# Fitting a minibinder to a bacterial thioredoxin

A protein surface that mixes oily and charged side chains poses a chemical problem: a binder must cover the nonpolar groups without stripping water from polar ones and leaving them unpartnered. The site considered here, on thiol reductase thioredoxin from Gammaproteobacteria, presents such a mixture across its strands and a helix.

Target sequence: MTPITQQQQLDAVLAARPAVLVLYGGGACGVCQAIKPRLEAMLAAEFAEMDALYVDCQGEASPLCAQQRVFSLPVVQLWFQGQLFETFVRVFSLGEVRRSLQRPYAMLFPPG

Starting minibinder, 63 residues: NPPKPLISASQVAGYRVLAEIAVRRGSPEERREQLRFLLSRARRYKGEAAEELSAELERLLAQ

Predicted complex (target, then binder):
């Protein structure tokens, strides 16, 4: 995942890339640290065209988290064509994220 | 039983973009499947905006 710290970095990726996952986490969040590598593996294996951003809400990126109204961790956002599609807050599974991703991803990156 | 969240205006815009892609690019069967998926996800939200979005998706499915 590419770390970002500022809203301008998020805006630039959303304007340039058709499918973006944003993970909001922190170094003191055990659940966040556990899910991050699993999300990375899932995206690399199943959603290779999707860009993945990481926001450390317990570090330099705390203002970005406030701007995005992230008040608890972890949070995953799914952005398609620069628009927010889905937000997962605190309690969710990789399976829930996968199920939400599959069809929008296929719409944007059709096989064949 | 967690309460259904409200849908944001940003998310409504996201659903509409994906619905537009479904209508323009799919075969009739793919279009229906993609629109049904979007409808099922939209129904997880409560409030007037989510109800309006669901009704819009239902109308697209009826075409």

Every structure and every effect on binding described here is computed rather than measured. Each trial mutates the working design, meaning the best binder so far. The starting design has no reliably predicted position on the target.

## Trial 1

Q: Are p.Leu18Phe in the binder's first helix and p.Leu38Ile in its second tolerated without loss of affinity?

A: No, predicted affinity is lower. One leucine becomes aromatic and the other branches closer to the backbone, but neither design is placed reliably enough to explain the loss.

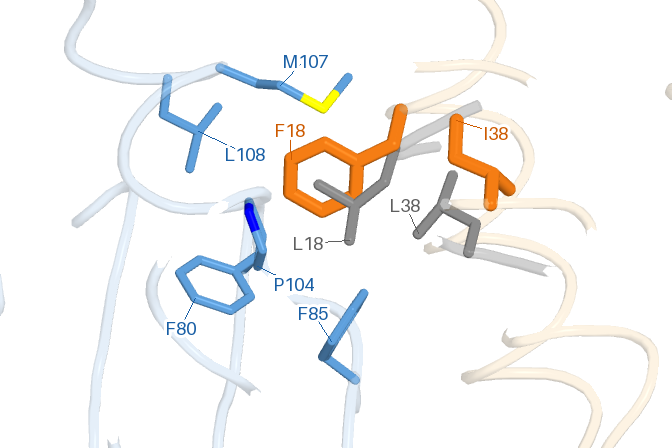
Binder mutations p.Leu18Phe and p.Leu38Ile, with old side chains gray, new ones orange, and target Phe80, Phe85, Pro104, Met107 and Leu108 blue. Throughout, dashed lines are the polar contacts of just the one model drawn; the text follows the consensus of the predictions, so the two can differ.

## Trial 2

Q: Could you tell me whether p.Leu38Ala improves affinity for the target?

A: No, computed affinity drops. Alanine removes most of this nonpolar side chain from the second helix. How the binder sits remains uncertain, so no lost contact can be named.

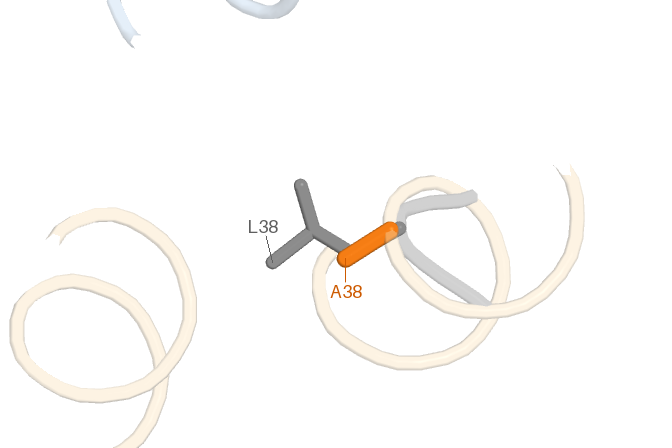
The p.Leu38Ala site, with the old binder overlaid on the new pose and no target residue near enough to draw.

## Trial 3

Q: Would dropping p.Gln11Glu from the panel mean missing a better binder?

A: No, drop it; binding is predicted to decline. A neutral amide in the first helix becomes a negative carboxylate, though without a dependable model of the complex the cause is unclear.

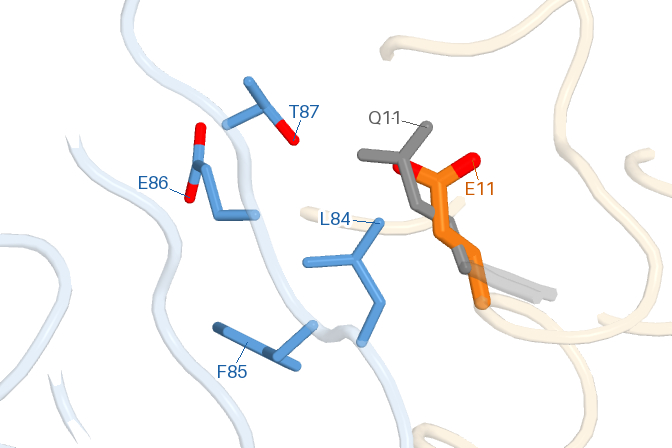
The p.Gln11Glu site beside target Leu84, Phe85, Glu86 and Thr87.

## Trial 4

Q: Do p.Ser10Ile and p.Arg41Ser disrupt association with the target?

A: Yes, modelled association weakens. The first helix gains a hydrophobic group and the second loses a positive charge. With placement still unresolved, neither change can be singled out.

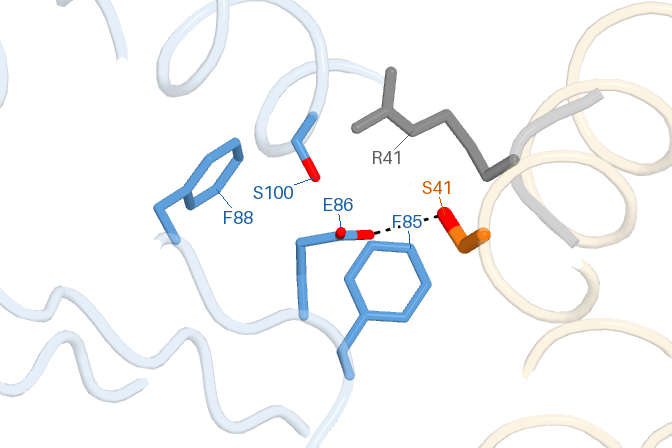
The p.Arg41Ser site with target Phe85, Glu86, Phe88 and Ser100.

## Trial 5

Q: Is p.Leu18Gly tolerated without loss of affinity?

A: No, affinity is expected to fall. Glycine removes the side chain and may loosen the first helix, but there are no trustworthy contacts to support an explanation.

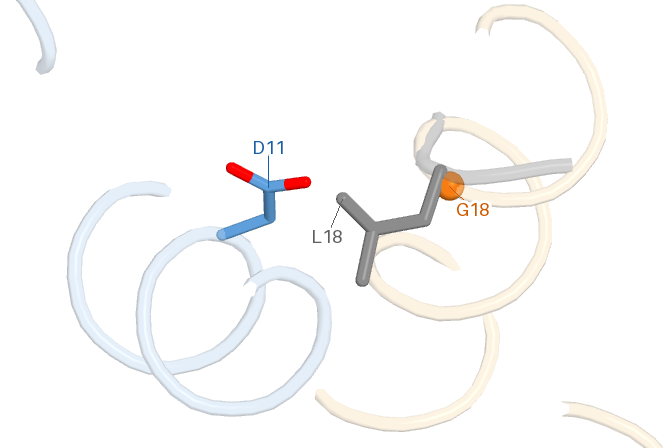
The p.Leu18Gly site near target Asp11, with the old binder overlaid on the new pose.

## Trial 6

Q: Could you say whether p.Ser8Gln and p.Leu38Gly improve affinity?

A: No, predicted affinity drops. A loop residue lengthens and the second helix gains a flexible glycine, while the binding geometry stays uncertain. The starting sequence remains the working design.

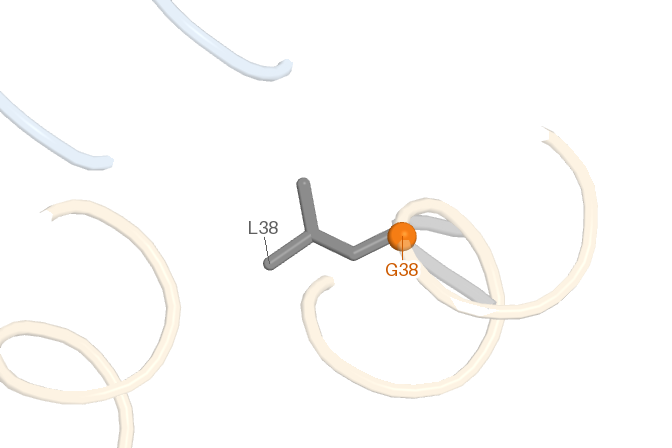
The p.Leu38Gly site, with the old binder superimposed on the new pose and no target residue within drawing range.

## Trial 7

Q: If I drop p.Gln34Asn, would I miss a better binder?

A: Yes, keep it; it is predicted to bind far better. The previously unplaced binder now has a defined interface, where Asn34 in its second helix hydrogen-bonds to target Arg103 and rests against target Met107. Asparagine is one methylene shorter than glutamine, which plausibly puts the same amide at a better distance from the target helix. This mutation enters the working design.

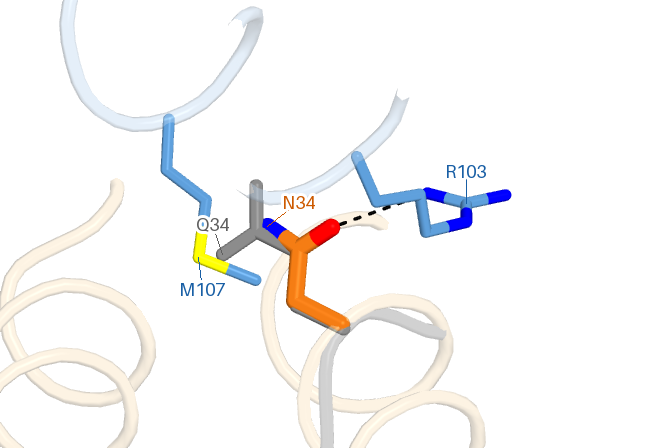
The p.Gln34Asn site with target Arg103 and Met107.

## Trial 8

Q: Does p.Arg43Gly disrupt association?

A: No, computed association is essentially unaffected. Neither residue at this second-helix position keeps contact with the target, which probably explains the tolerance. The working design retains Arg43.

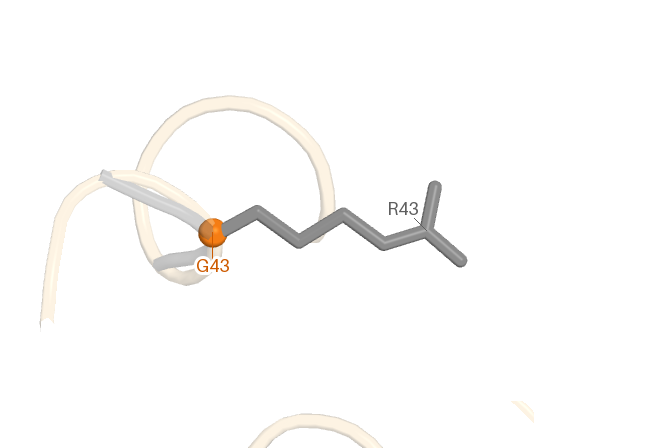
The p.Arg43Gly site, with no target residue close enough to show.

## Trial 9

Q: Are p.Arg25Asn and p.Asn34Asp tolerated without loss of affinity?

A: No, modelled affinity falls. In a binder loop, Arg25 only grazes target Met107 and Pro110, whereas Asn25 hydrogen-bonds to the Met107 backbone. Binder Asp34 stays against Met107 and turns the hydrogen bond with target Arg103 into a salt bridge.

Elsewhere, binder Ser10 gains hydrogen bonds to target Gln83 and the Leu84 backbone, while binder Tyr15 and Tyr45 lose theirs to target Glu86. Those losses, or the cost of dehydrating aspartate, may outweigh the gains.

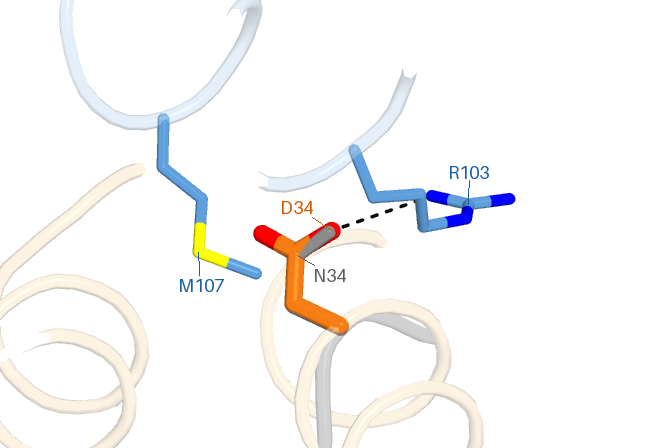
The p.Asn34Asp site with target Arg103 and Met107.

## Trial 10

Q: Could you tell me whether p.Gln11Glu improves affinity now that the binder carries Asn34?

A: No, predicted affinity is about steady. Both residues lean on target Leu84, but glutamate trades a hydrogen bond to the target's Phe85 backbone for bonds to its Thr87 backbone and side chain. Among other shifts, binder Ser10 meets Leu84 and binder Tyr45 loses its bond to target Glu86. Gains and losses seem to cancel, and Gln11 stays. The contrast with trial 3 shows that a mutation's effect can depend on the surrounding sequence.

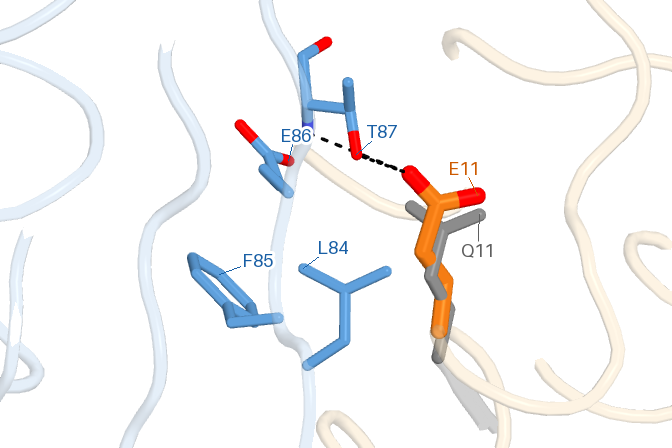
The p.Gln11Glu site alongside target Leu84, Phe85, Glu86 and Thr87.

## Trial 11

Q: Would leaving out p.Leu18Ile with p.Phe37Leu mean missing a better binder?

A: No, drop the pair; computed binding declines sharply. Binder Ile18 touches the same target residues as leucine: Phe80, Phe85, Pro104 and Met107. In the second helix, however, Phe37 spans target Phe85, Ser100, Arg103 and Pro104, while Leu37 reaches only Arg103. Binder Gln11 also loses its bond to the target backbone. Losing a broad ring that bridges strand and helix is a likely cause, although the mutations are not tested separately.

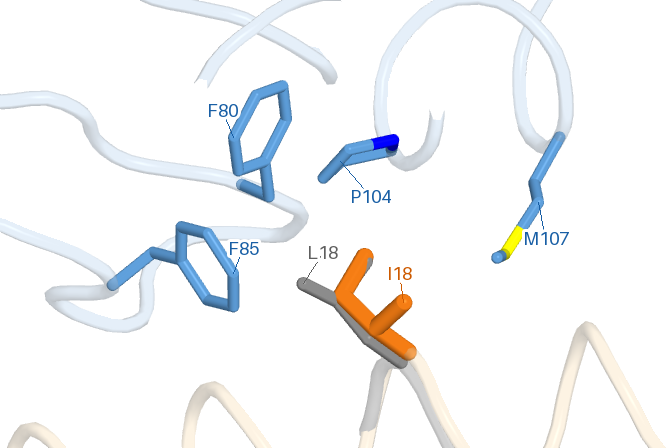
The p.Leu18Ile site among target Phe80, Phe85, Pro104 and Met107.

## Trial 12

Q: Do p.Ala13Thr and p.Tyr15Phe, both in the first helix, disrupt association?

A: No, association is predicted to improve. Binder Thr13 lies against target Gln83, as alanine does. Binder Phe15 keeps the ring contact with target Phe85 but lacks the hydroxyl that bonds to target Glu86. Binder Arg41 also settles against Phe85 and gives up its hydrogen bond to target Ser100. Better nonpolar packing around Phe85 may repay the lost bonds, but neither mutation can take sole credit. Both join the working design.

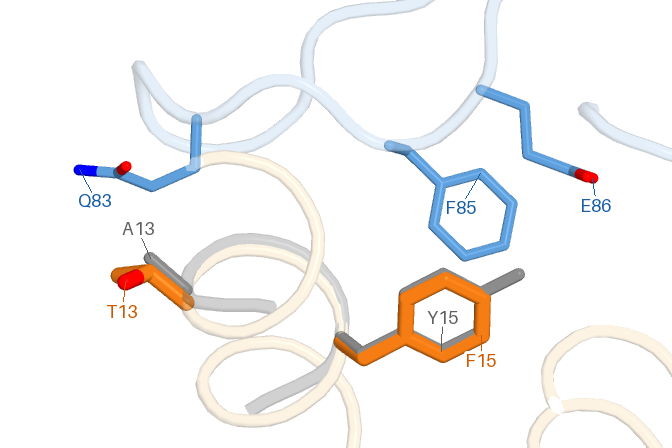
The p.Tyr15Phe and p.Ala13Thr sites with target Gln83, Phe85 and Glu86.

## Trial 13

Q: Are p.Val17Phe and p.Asn34Gln tolerated without loss of affinity?

A: No, much of the predicted affinity is lost. In the first helix, Phe17 keeps valine's contact with target Gln81 and adds target Leu108, while binder Leu18 parts from target Phe80. Binder Gln34 still touches target Met107 but neither bonds to nor lies against target Arg103. Together with trial 7, this suggests that amide reach matters, though the bulkier Phe17 may contribute.

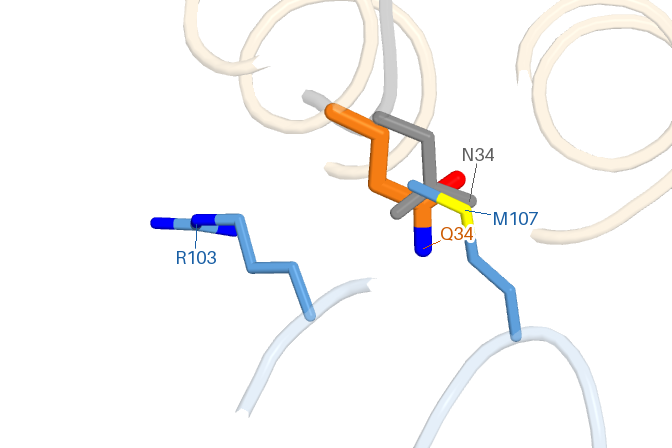
The p.Asn34Gln site with target Arg103 and Met107.

## Trial 14

Q: May I ask whether p.Gln11Met and p.Thr13Arg improve affinity?

A: No, modelled affinity drops steeply. Binder Met11 stays against target Leu84, but the hydrogen bond to the target's Phe85 backbone disappears. Binder Arg13 adds a hydrogen bond to its contact with target Gln83, and binder Arg44 forms a salt bridge with target Glu86. The missing backbone bond or the added positive charge could be responsible.

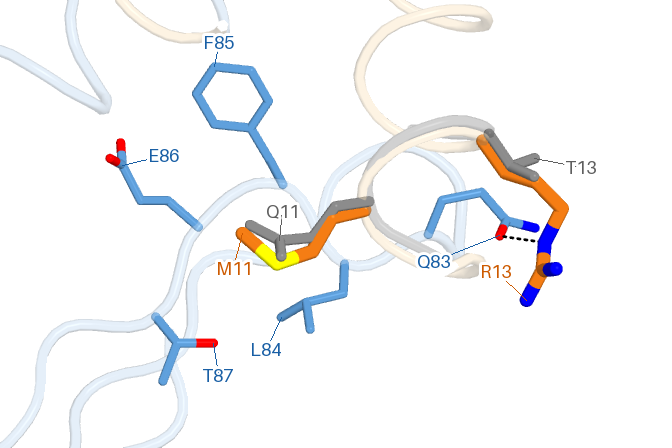
The p.Gln11Met and p.Thr13Arg sites along target Gln83 through Thr87.

## Trial 15

Q: Would dropping p.Glu33Tyr with p.Arg41Lys, both in the second helix, cost me a better binder?

A: No, drop them; binding is expected to be far weaker. Binder Tyr33 touches target Arg103 but cannot replace glutamate's salt bridge. Binder Lys41 preserves arginine's contacts with target Phe85, Glu86 and Ser100, and adds a hydrogen bond to Ser100. Meanwhile, binder Asn34 no longer nestles against Arg103, and binder Tyr45 loses its bond to Glu86. The lost charge pair is a plausible cause, but it is not isolated.

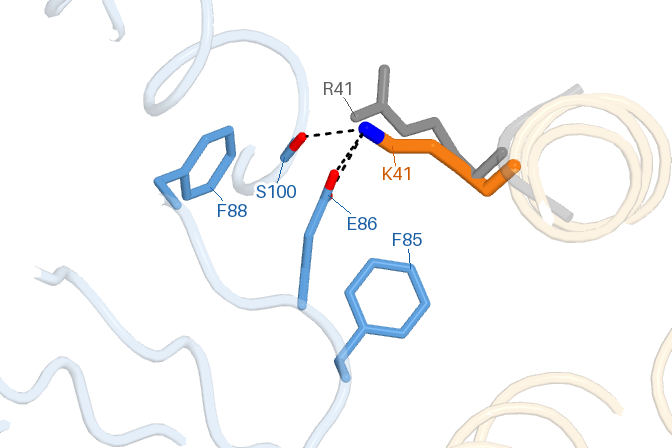
The p.Arg41Lys site with target Phe85, Glu86, Phe88 and Ser100.

## Trial 16

Q: Does p.Gln11Arg disrupt association?

A: Yes, computed association is severely disrupted. Arginine keeps glutamine's contacts with target Leu84 and the Phe85 backbone, so these do not explain the result. Farther away, target Glu86 loses its salt bridge with binder Arg41 and its hydrogen bond with binder Tyr45, pairing instead with binder Arg44. The long, positive side chain may unsettle this polar network.

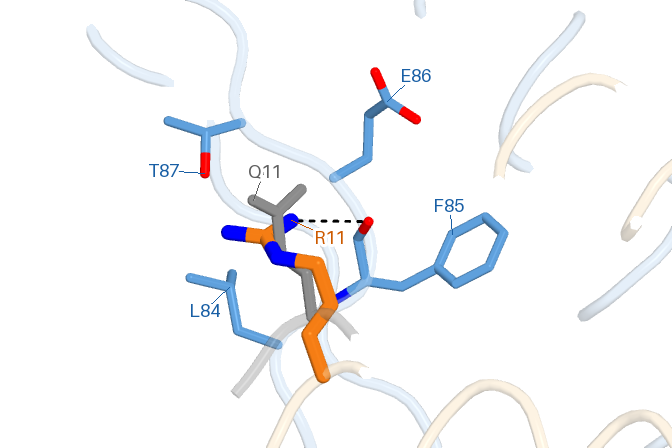
The p.Gln11Arg site beside target Leu84, Phe85, Glu86 and Thr87.

## Trial 17

Q: Is p.Ser10Leu tolerated without loss of affinity?

A: Yes, predicted affinity is about unchanged. In the first helix, serine only brushes target Trp79, Gln83 and Leu84, and leucine merely skims the latter two. The larger group probably buries too little surface to help, and the working design keeps Ser10.

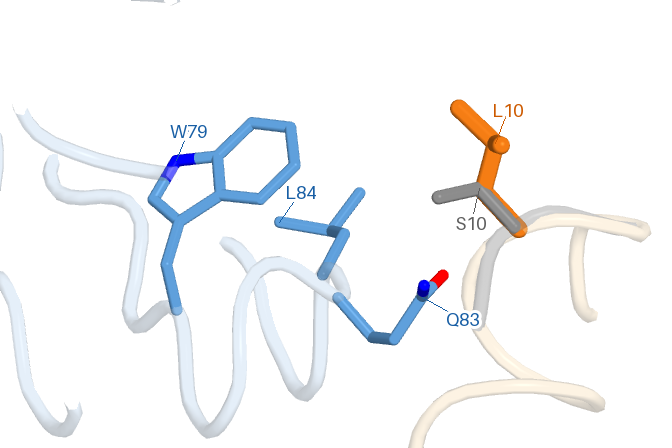
The p.Ser10Leu site near target Trp79, Gln83 and Leu84.

## What this target wants

The best design overall is that of trial 12, carrying p.Ala13Thr, p.Tyr15Phe and p.Gln34Asn. It has a confidently modelled interface and is predicted to bind far better than the start.

Final sequence: NPPKPLISASQVTGFRVLAEIAVRRGSPEERRENLRFLLSRARRYKGEAAEELSAELERLLAQ

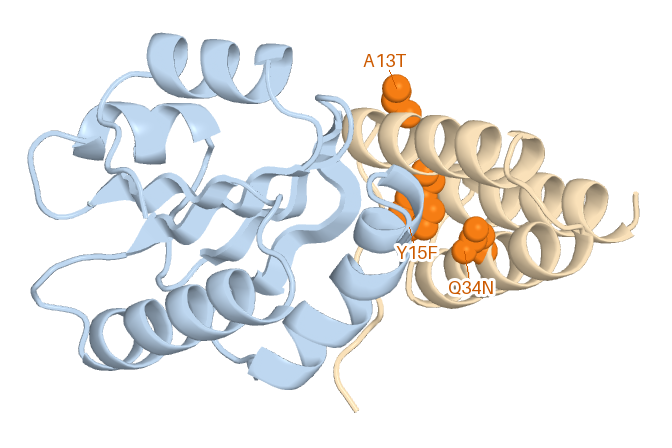
The whole final complex, with the target pale blue, the binder pale orange and side chains that differ from the start as orange spheres.

The predictions favor a nonpolar centre, with binder Phe15, Leu18, Phe37 and Leu38 gathered around target Phe85 and the Phe37 ring extending to the target helix. The clearest preference is for a short, neutral amide at binder position 34, facing target Arg103 and Met107, while neighbouring Glu33 supplies a negative partner for Arg103.

Along the target strand, the favored binder uses Gln11 to bond to the backbone, Thr13 to touch target Gln83, and Arg41 and Tyr45 to engage target Glu86. At the edges, binder Val17 meets target Gln81 and binder Arg25 meets target Met107. Binder positions 10 and 43 each tolerate a substitution without predicted benefit.

The predictions disfavor glutamine at binder position 34 and arginine at 11. On the weaker evidence of paired mutations, they also argue against a charge at 34, losing the ring at 37 or removing the acid at 33. A new hydrogen bond or salt bridge is no guarantee of a predicted gain, especially when existing contacts are lost along the way.